# Minibinder swaps against a DUF4440 domain-containing protein from Rhodobacterales

The surface that the binder covered on this Rhodobacterales DUF4440 domain-containing protein was made largely of loops, with the end of a helix alongside. It offered aromatic and proline rings, arginine side chains and exposed backbone. The binder was a 70-residue helical minibinder. All structures and binding outcomes here came from computation, and none was measured.

Target sequence: MTDLETTLWESEKSFWMEGADFYESRLADGALMVLPYPVGLMRRDAAIDAIRQAPRWGGVELSDRAVTRRGATAVLSYRATGWRDGDGVPYRALCASTYVEDDDGTWLMLAHNQQALGEDVV

Starting binder sequence: SVEKKVKAYLVNGSQPKEILDFFAELHEEYKDLEEGEEAREYLKELVEGTKEHYNLSEEEVEYYREFLEQ

Predicted starting complex, target first:
Amino acid sequence: MTDLETTLWESEKSFWMEGADFYESRLADGALMVLPYPVGLMRRDAAIDAIRQAPRWGGVELSDRAVTRRGATAVLSYRATGWRDGDGVPYRALCASTYVEDDDGTWLMLAHNQQALGEDVV
Amino acid sequence: SVEKKVKAYLVNGSQPKEILDFFAELHEEYKDLEEGEEAREYLKELVEGTKEHYNLSEEEVEYYREFLEQ
Repeated sequence: MTDLETTLWESEKSFWMEGADFYESRLADGALMVLPYPVGLMRRDAAIDAIRQAPRWGGVELSDRAVTRRGATAVLSYRATGWRDGDGVPYRALCASTYVEDDDGTWLMLAHNQQALGEDVV
Repeated sequence: SVEKKVKAYLVNGSQPKEILDFFAELHEEYKDLEEGEEAREYLKELVEGTKEHYNLSEEEVEYYREFLEQ
């Protein structure tokens, strides 16, 4: 795994586990989120505001991971399995994220989408 | 607004039952407020949308349909 791929997967996990300060520093200008019903479409600042009020995942596993890069753009796809603190059925989703490299060499998330999966879907 | 609360609370993703339970909580929070009727109509739409998007059965949503009438 390249150093960039490691950085991108660490960033992706942080978007699941970290709070609004991380989102504010690592979402690109103009970032767009497509989240499962009923949330739907969110822009960068709405996402930051929502995360500020949301509990974060107690744990997450990113599996079936792939990365495709074209210049200063990288796309990640993966399966997420997330656990909240306490009990409950894990949340599962198929996900994609688009990262762009800024002028400082920092990779920022420009787009993220989740397709929620049912309890029994592997 | 009730719309903002839905997006903020559910931004993490949730299982359908958790989603429906949250709608019931919002109904209880809003039902006696000035905007309570508007909130109830919105939540009714969300229950039906959740049924469709997650392929839930009639039995899985019937409790929430009835709950929102209270």

At the start, the binder's first helix lay against target Pro38 and Gln53. The loop after it, binder residues 11 to 15, ran past target Ala50, Ile51, Pro55 to Trp57, Arg84, Val89 and Pro90. The second helix also touched target Pro38, and the third met target Tyr37. A script chose the swaps, and each trial was compared with the baseline, meaning the best design up to that point.

## Trial 1: S14Y

With S14Y in the binder's loop, predicted binding was stronger. Ser14 had hydrogen-bonded to target Arg84, whereas Tyr14 packed against it. An aromatic ring can offer a broad face to an arginine, which may have been worth more than a small polar contact. The gain came even though binder Asn12 lost its backbone hydrogen bond to target Trp57. S14Y entered the baseline.

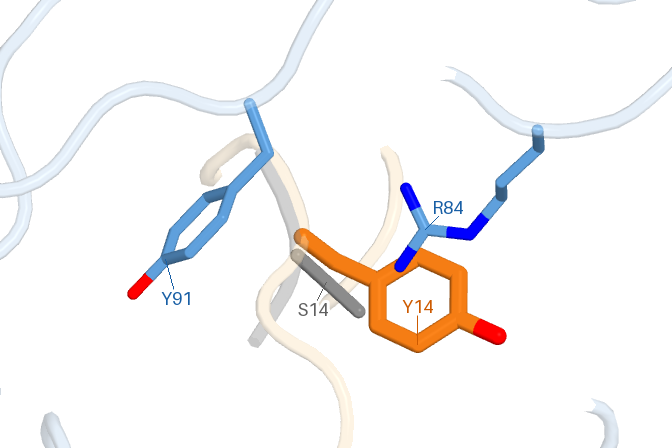
S14Y beside target Arg84 and Tyr91, with the old side chain in gray, the new one in orange and target residues in blue. Here and below, any dashes link polar atoms that lie close in one sampled model; a bond that most other predictions lack is treated as absent in the text.

## Trial 2: Q15F

Q15F, at the next loop position, was predicted to destabilize the complex severely. Binder Gln15 had rested on target Val89 and hydrogen-bonded to the backbone of Pro90. Phenylalanine has no side-chain group to make that bond, and its ring may have been too bulky for the spot. The variant could not be placed reliably on the target, so both explanations remained inferences. The swap was dropped.

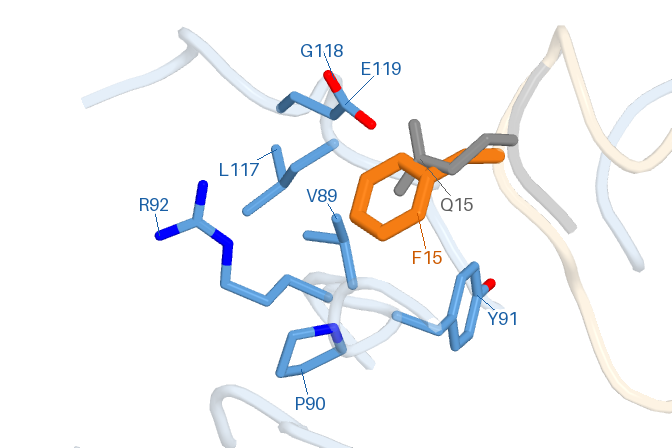
Q15F with target Val89, Pro90, Tyr91 and Leu117.

## Trial 3: Q15N, F23Y and H53N

Together, Q15N, F23Y and H53N outperformed the baseline in silico. In the binder's loop, the shorter Asn15 kept the hydrogen bond to the backbone of target Pro90 but gave up the packing on Val89. Tyr23 in the second helix sat on target Pro38 as phenylalanine had, and Asn53 in the third took over histidine's contact with target Tyr37. Binder Ile19 eased away from Pro38. The contacts did not explain the gain, and no single swap could be credited. All three were carried forward.

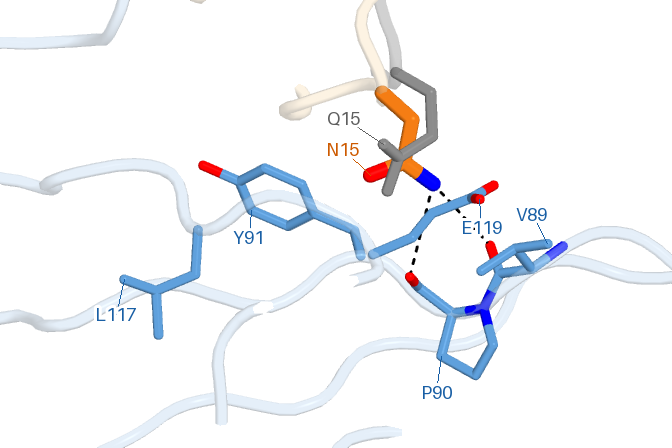
Q15N with target Val89, Pro90 and Tyr91.

## Trial 4: N12F

The N12F variant was expected to be a weaker binder. Asn12, in the binder's loop, had hydrogen-bonded to target Arg56 and the backbone of Pro55 while lying against Trp57. Phe12 packed on target Ile51, Arg56 and Trp57 without those bonds, and binder Ala8 picked up target Ala50. The added nonpolar contact apparently did not repay the lost polar ones. The baseline kept Asn12.

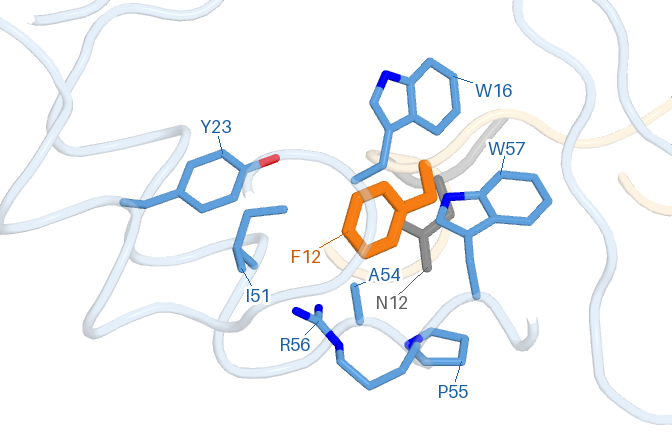
N12F among target Ile51, Pro55, Arg56 and Trp57.

## Trial 5: A8T and G49E

The pair A8T and G49E was inferior by the score. In the binder's first helix, Thr8 kept alanine's contact with target Gln53 and also reached Ala50. In the third helix, Glu49 packed on target Tyr37, which glycine had only grazed. Binder Leu46 lost its hold on that ring, while Ile19 returned to target Pro38. Losing the leucine contact may have been costly, but this trial could not separate the swaps. The pair was set aside.

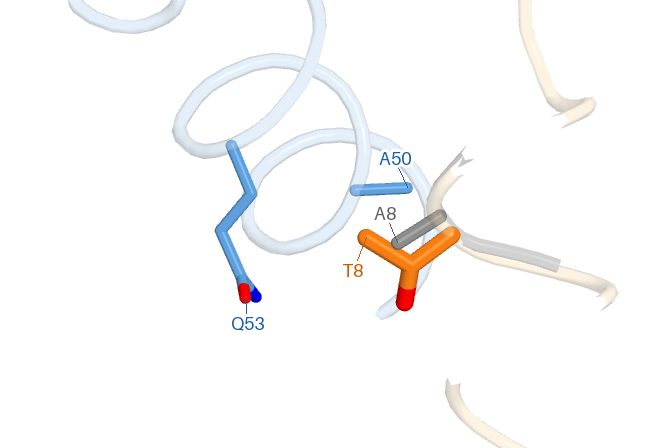
A8T next to target Ala50 and Gln53.

## Trial 6: I19V and E45Q

Predicted binding was weaker with I19V and E45Q. Both binder positions lay at the fringe of the interface, 19 in the second helix near target Pro38 and 45 in the third near target Tyr37, and both stayed there. Elsewhere, binder Asn15 lost its bond to the backbone of target Pro90, and binder Tyr54 stopped packing on Tyr37. The swaps may have acted indirectly, by altering how the helices sat. Neither was kept.

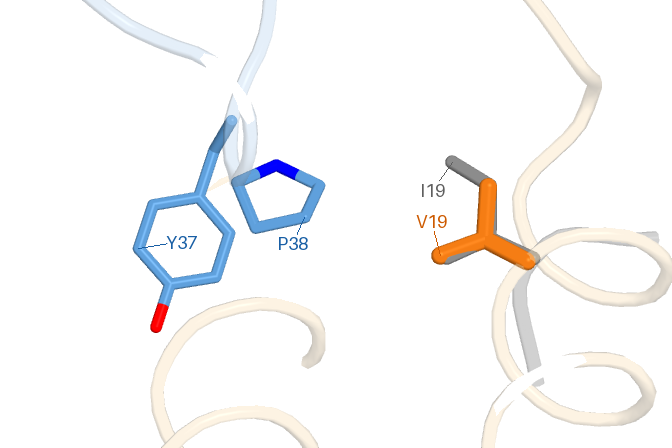
I19V near target Tyr37 and Pro38.

## Trial 7: N12W and Y54M

Combining N12W with Y54M underperformed the baseline in silico by a wide margin. Trp12 gave up asparagine's bonds to target Pro55 and Arg56 and lodged among other target residues, including Phe15, Trp16, Tyr23 and Met33, with a backbone bond to Trp57. Met54, in the binder's third helix, lost both tyrosine's packing on target Tyr37 and its bond to that residue's backbone.

The surrounding contacts were rearranged too. Binder Tyr14 left target Arg84 for Pro36 and Tyr37, and binder Val6 and Ala8 lost their partners. Accommodating the large indole may have dragged the loop out of place, although either swap could have contributed. Both were discarded.

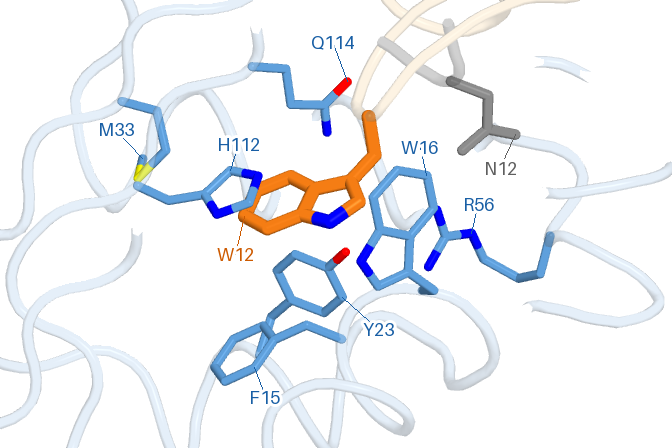
N12W with target Phe15, Trp16, Tyr23 and Met33.

## Trial 8: N53D

N53D, in the binder's third helix, was predicted to destabilize the complex. Asp53 still lay against target Tyr37, but its neighbor, binder Tyr54, lost both its packing and its hydrogen bond there. Aspartate is nearly the same shape as asparagine, so the negative charge was the likely cause, perhaps because a carboxylate is costly to shield from water beside a ring. Asn53 stayed.

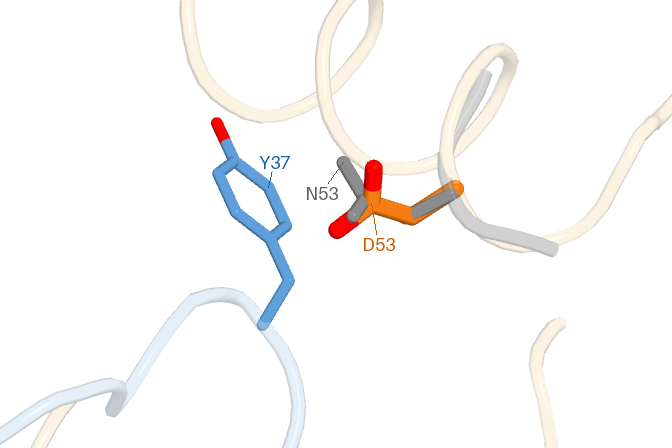
N53D beside target Tyr37.

## Trial 9: G49E

On its own, G49E was expected to give a much weaker binder. Glu49 packed on target Tyr37 and hydrogen-bonded to it, where glycine had hardly made contact, and binder Ala8 and Ile19 gained contacts with target Ala50 and Pro38. As in trial 5, however, binder Leu46 came off Tyr37. The glutamate seemed to crowd out a nonpolar partner and put a charge in its place. This also made G49E the likelier cause of the setback in trial 5. Gly49 was retained.

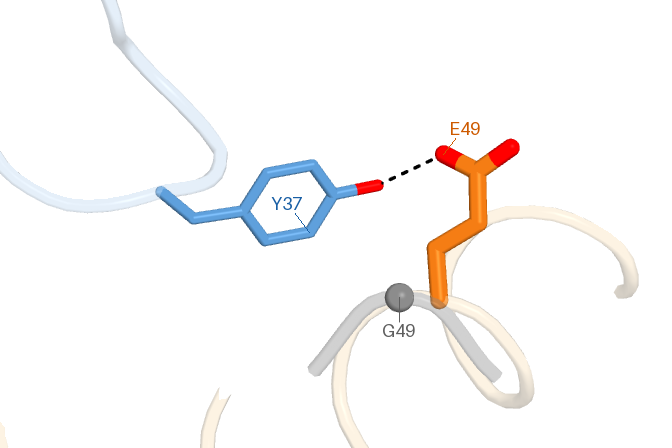
G49E beside target Tyr37.

## Trial 10: A8G, N12R and L46I

The combination of A8G, N12R and L46I was far inferior by the score. Gly8 all but lost alanine's contact with target Gln53, and glycine also tends to loosen a helix. Arg12 reached the backbone of target Trp16 and Glu18 and contacted Ile51 and Trp57, but gave up the bonds to Pro55 and Arg56. Ile46 touched both target Tyr37 and Pro38. Meanwhile, binder Asn15 lost its bond to target Pro90, and binder Tyr54 its packing on Tyr37. The damage could not be assigned to one swap, and none was kept.

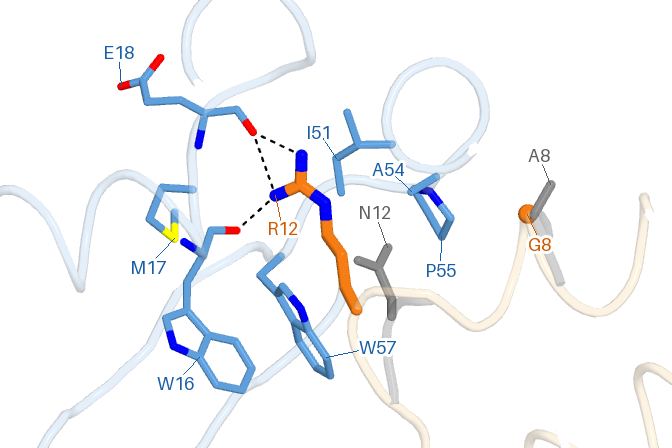
N12R and A8G with target Trp16, Glu18, Ile51 and Trp57.

## Trial 11: Y14F, N53Q and Y54M

With Y14F, N53Q and Y54M, predicted binding was much weaker. Binder Phe14 still packed on target Arg84, and binder Gln53 on target Tyr37. Met54, however, found no lasting contact with the target, and binder Asn15 lost its bond to Pro90. Losing Tyr54's ring and hydroxyl was a plausible cause, in keeping with trial 7, although Y54M was never tested alone. The baseline was unchanged.

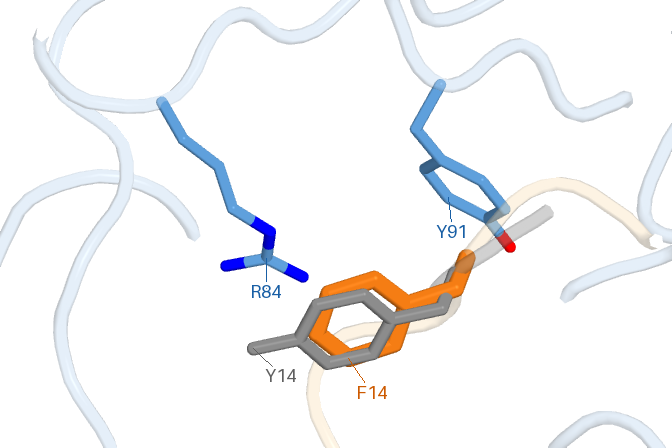
Y14F beside target Arg84 and Tyr91.

## Trial 12: N12S

N12S left predicted binding about the same. Binder Ser12 preserved asparagine's hydrogen bonds to target Pro55 and Arg56 and its packing on Trp57, and added backbone bonds to Trp57 and Arg84. A small hydroxyl could evidently stand in for the amide, which suggested that this position suited compact polar side chains. The extra bonds brought no clear gain, and the baseline did not change.

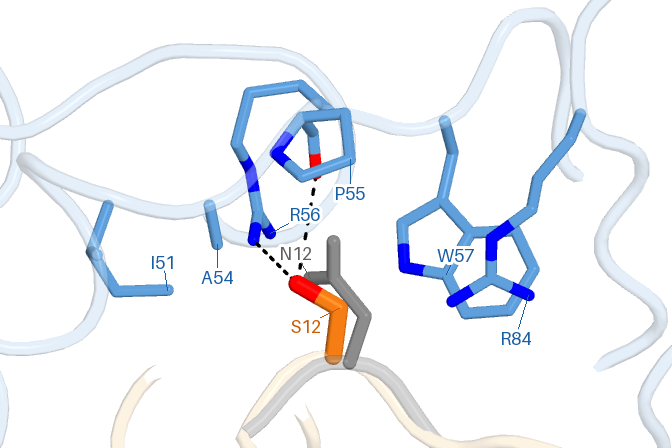
N12S among target Pro55, Arg56, Trp57 and Arg84.

## Trial 13: A8T and N12S

A8T together with N12S was predicted to stabilize the complex. Binder Thr8 again spanned target Ala50 and Gln53. Ser12 bonded to target Arg56, packed on Trp57 and made a backbone bond to Arg84, though it lacked the bond to Pro55. Since N12S alone had made little difference, the gain pointed to threonine's extra reach along the target helix, at least with serine at position 12. Both swaps joined the baseline.

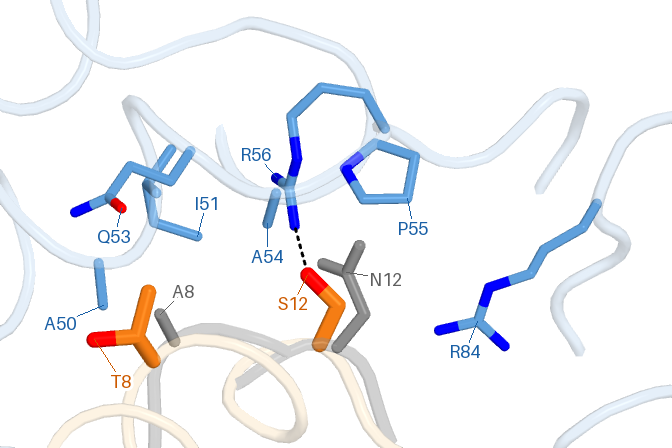
N12S and A8T with target Ala50, Gln53, Arg56 and Arg84.

## Trial 14: L10E and N15R

The variant carrying L10E and N15R badly underperformed in silico. Binder Leu10, in the first helix, had packed on target Pro38, and Asn15 had by now been bonded to the backbone of both target Val89 and Pro90. Glu10 moved to target Pro55 and Arg84, while Arg15 lay on Val89 and formed a salt bridge with target Glu119. The binder shifted on the target, with Thr8 and Val11 leaving Ala50 and Val11 also leaving Ile51. The salt bridge apparently could not offset the lost packing and backbone bonds. Both swaps were dropped.

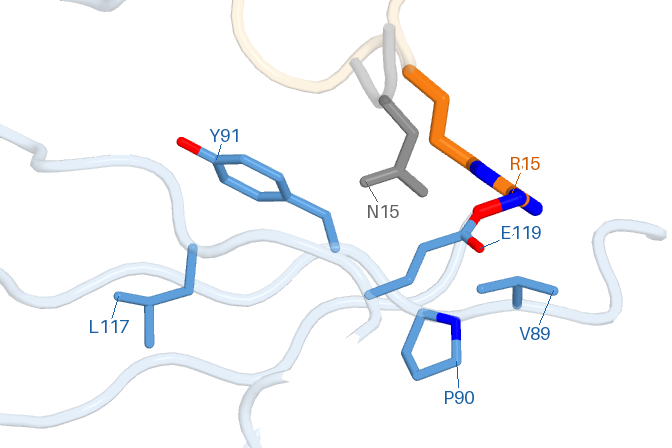
N15R with target Val89, Pro90 and Glu119.

## Trial 15: N15D, G49Q and T50I

N15D, G49Q and T50I together were expected to make a far weaker binder. No dependable placement emerged, so there were no new contacts to interpret. Unlike asparagine, aspartate cannot normally donate a side-chain hydrogen bond to backbone carbonyls such as those of target Val89 and Pro90. Binder Gly49 and Thr50 had only brushed target Tyr37, and larger residues there may have crowded it. None of the three was adopted.

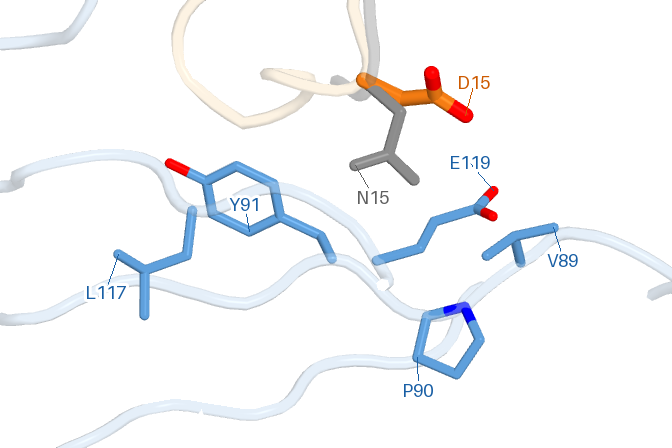
N15D, laid onto the earlier design's pose, with target Val89, Pro90 and Glu119.

## Trial 16: V6I

V6I, in the binder's first helix, was roughly level with the baseline by the score. Ile6 packed on target Pro38 as valine had, while binder Thr8 lost its contact with target Ala50. Either branched nonpolar side chain seemed adequate against the proline ring. Val6 was kept.

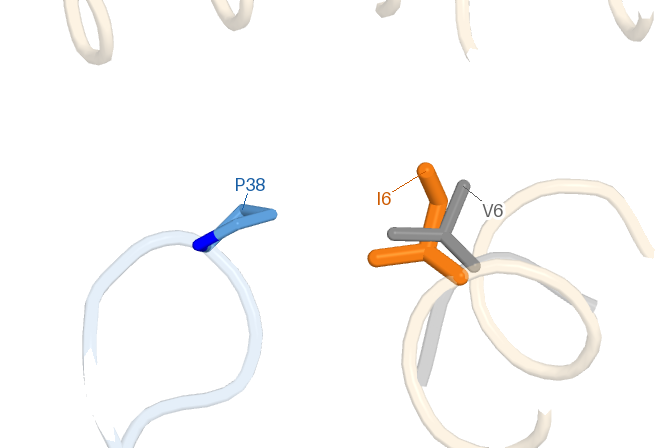
V6I against target Pro38.

## The final design

The best design was that of trial 13, carrying A8T, N12S, S14Y, Q15N, F23Y and H53N. Its predicted binding was much stronger than that of the starting design, and its interface was modelled with confidence.

Final binder sequence: SVEKKVKTYLVSGYNPKEILDFYAELHEEYKDLEEGEEAREYLKELVEGTKENYNLSEEEVEYYREFLEQ

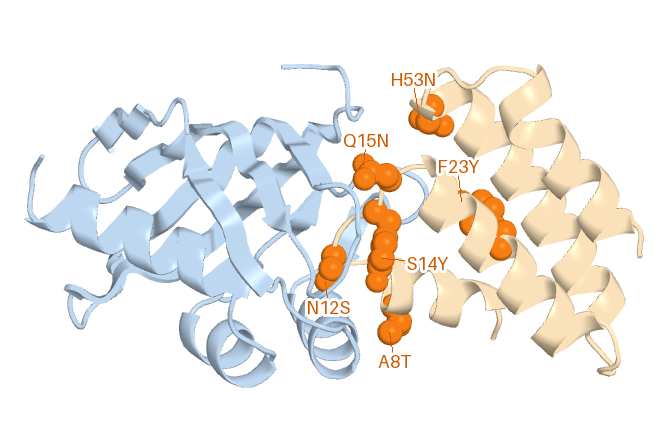
The final complex, with the target in pale blue, the binder in pale orange and the side chains that differ from the start as orange spheres.

## What this target wanted from a binder

In the binder's loop, the predictions favored a small polar residue at position 12, serine or asparagine, to bond with target Arg56 and lie against Trp57. They favored tyrosine over serine at 14, against target Arg84, and a neutral amide at 15 to bond with the backbone around target Pro90. Binder Gly13 added a backbone bond to Arg84, and Val11 covered target Ala50 and Ile51, though neither was varied.

On the helices, the favored arrangement had threonine at 8 spanning target Ala50 and Gln53. Valine or isoleucine at 6, Leu10 and an aromatic ring at 23 surrounded target Pro38. Target Tyr37 was held by binder Leu46, Asn53 and Tyr54, with glycine at 49 leaving room.

The predictions argued against phenylalanine at 12 or 15 and against acidic residues at 49 or 53. Designs with tryptophan or arginine at 12, a charge at 10 or 15, or methionine at 54 also fared poorly, though those swaps only appeared alongside others. New hydrogen bonds and salt bridges did not improve predicted binding when they came at the cost of established contacts.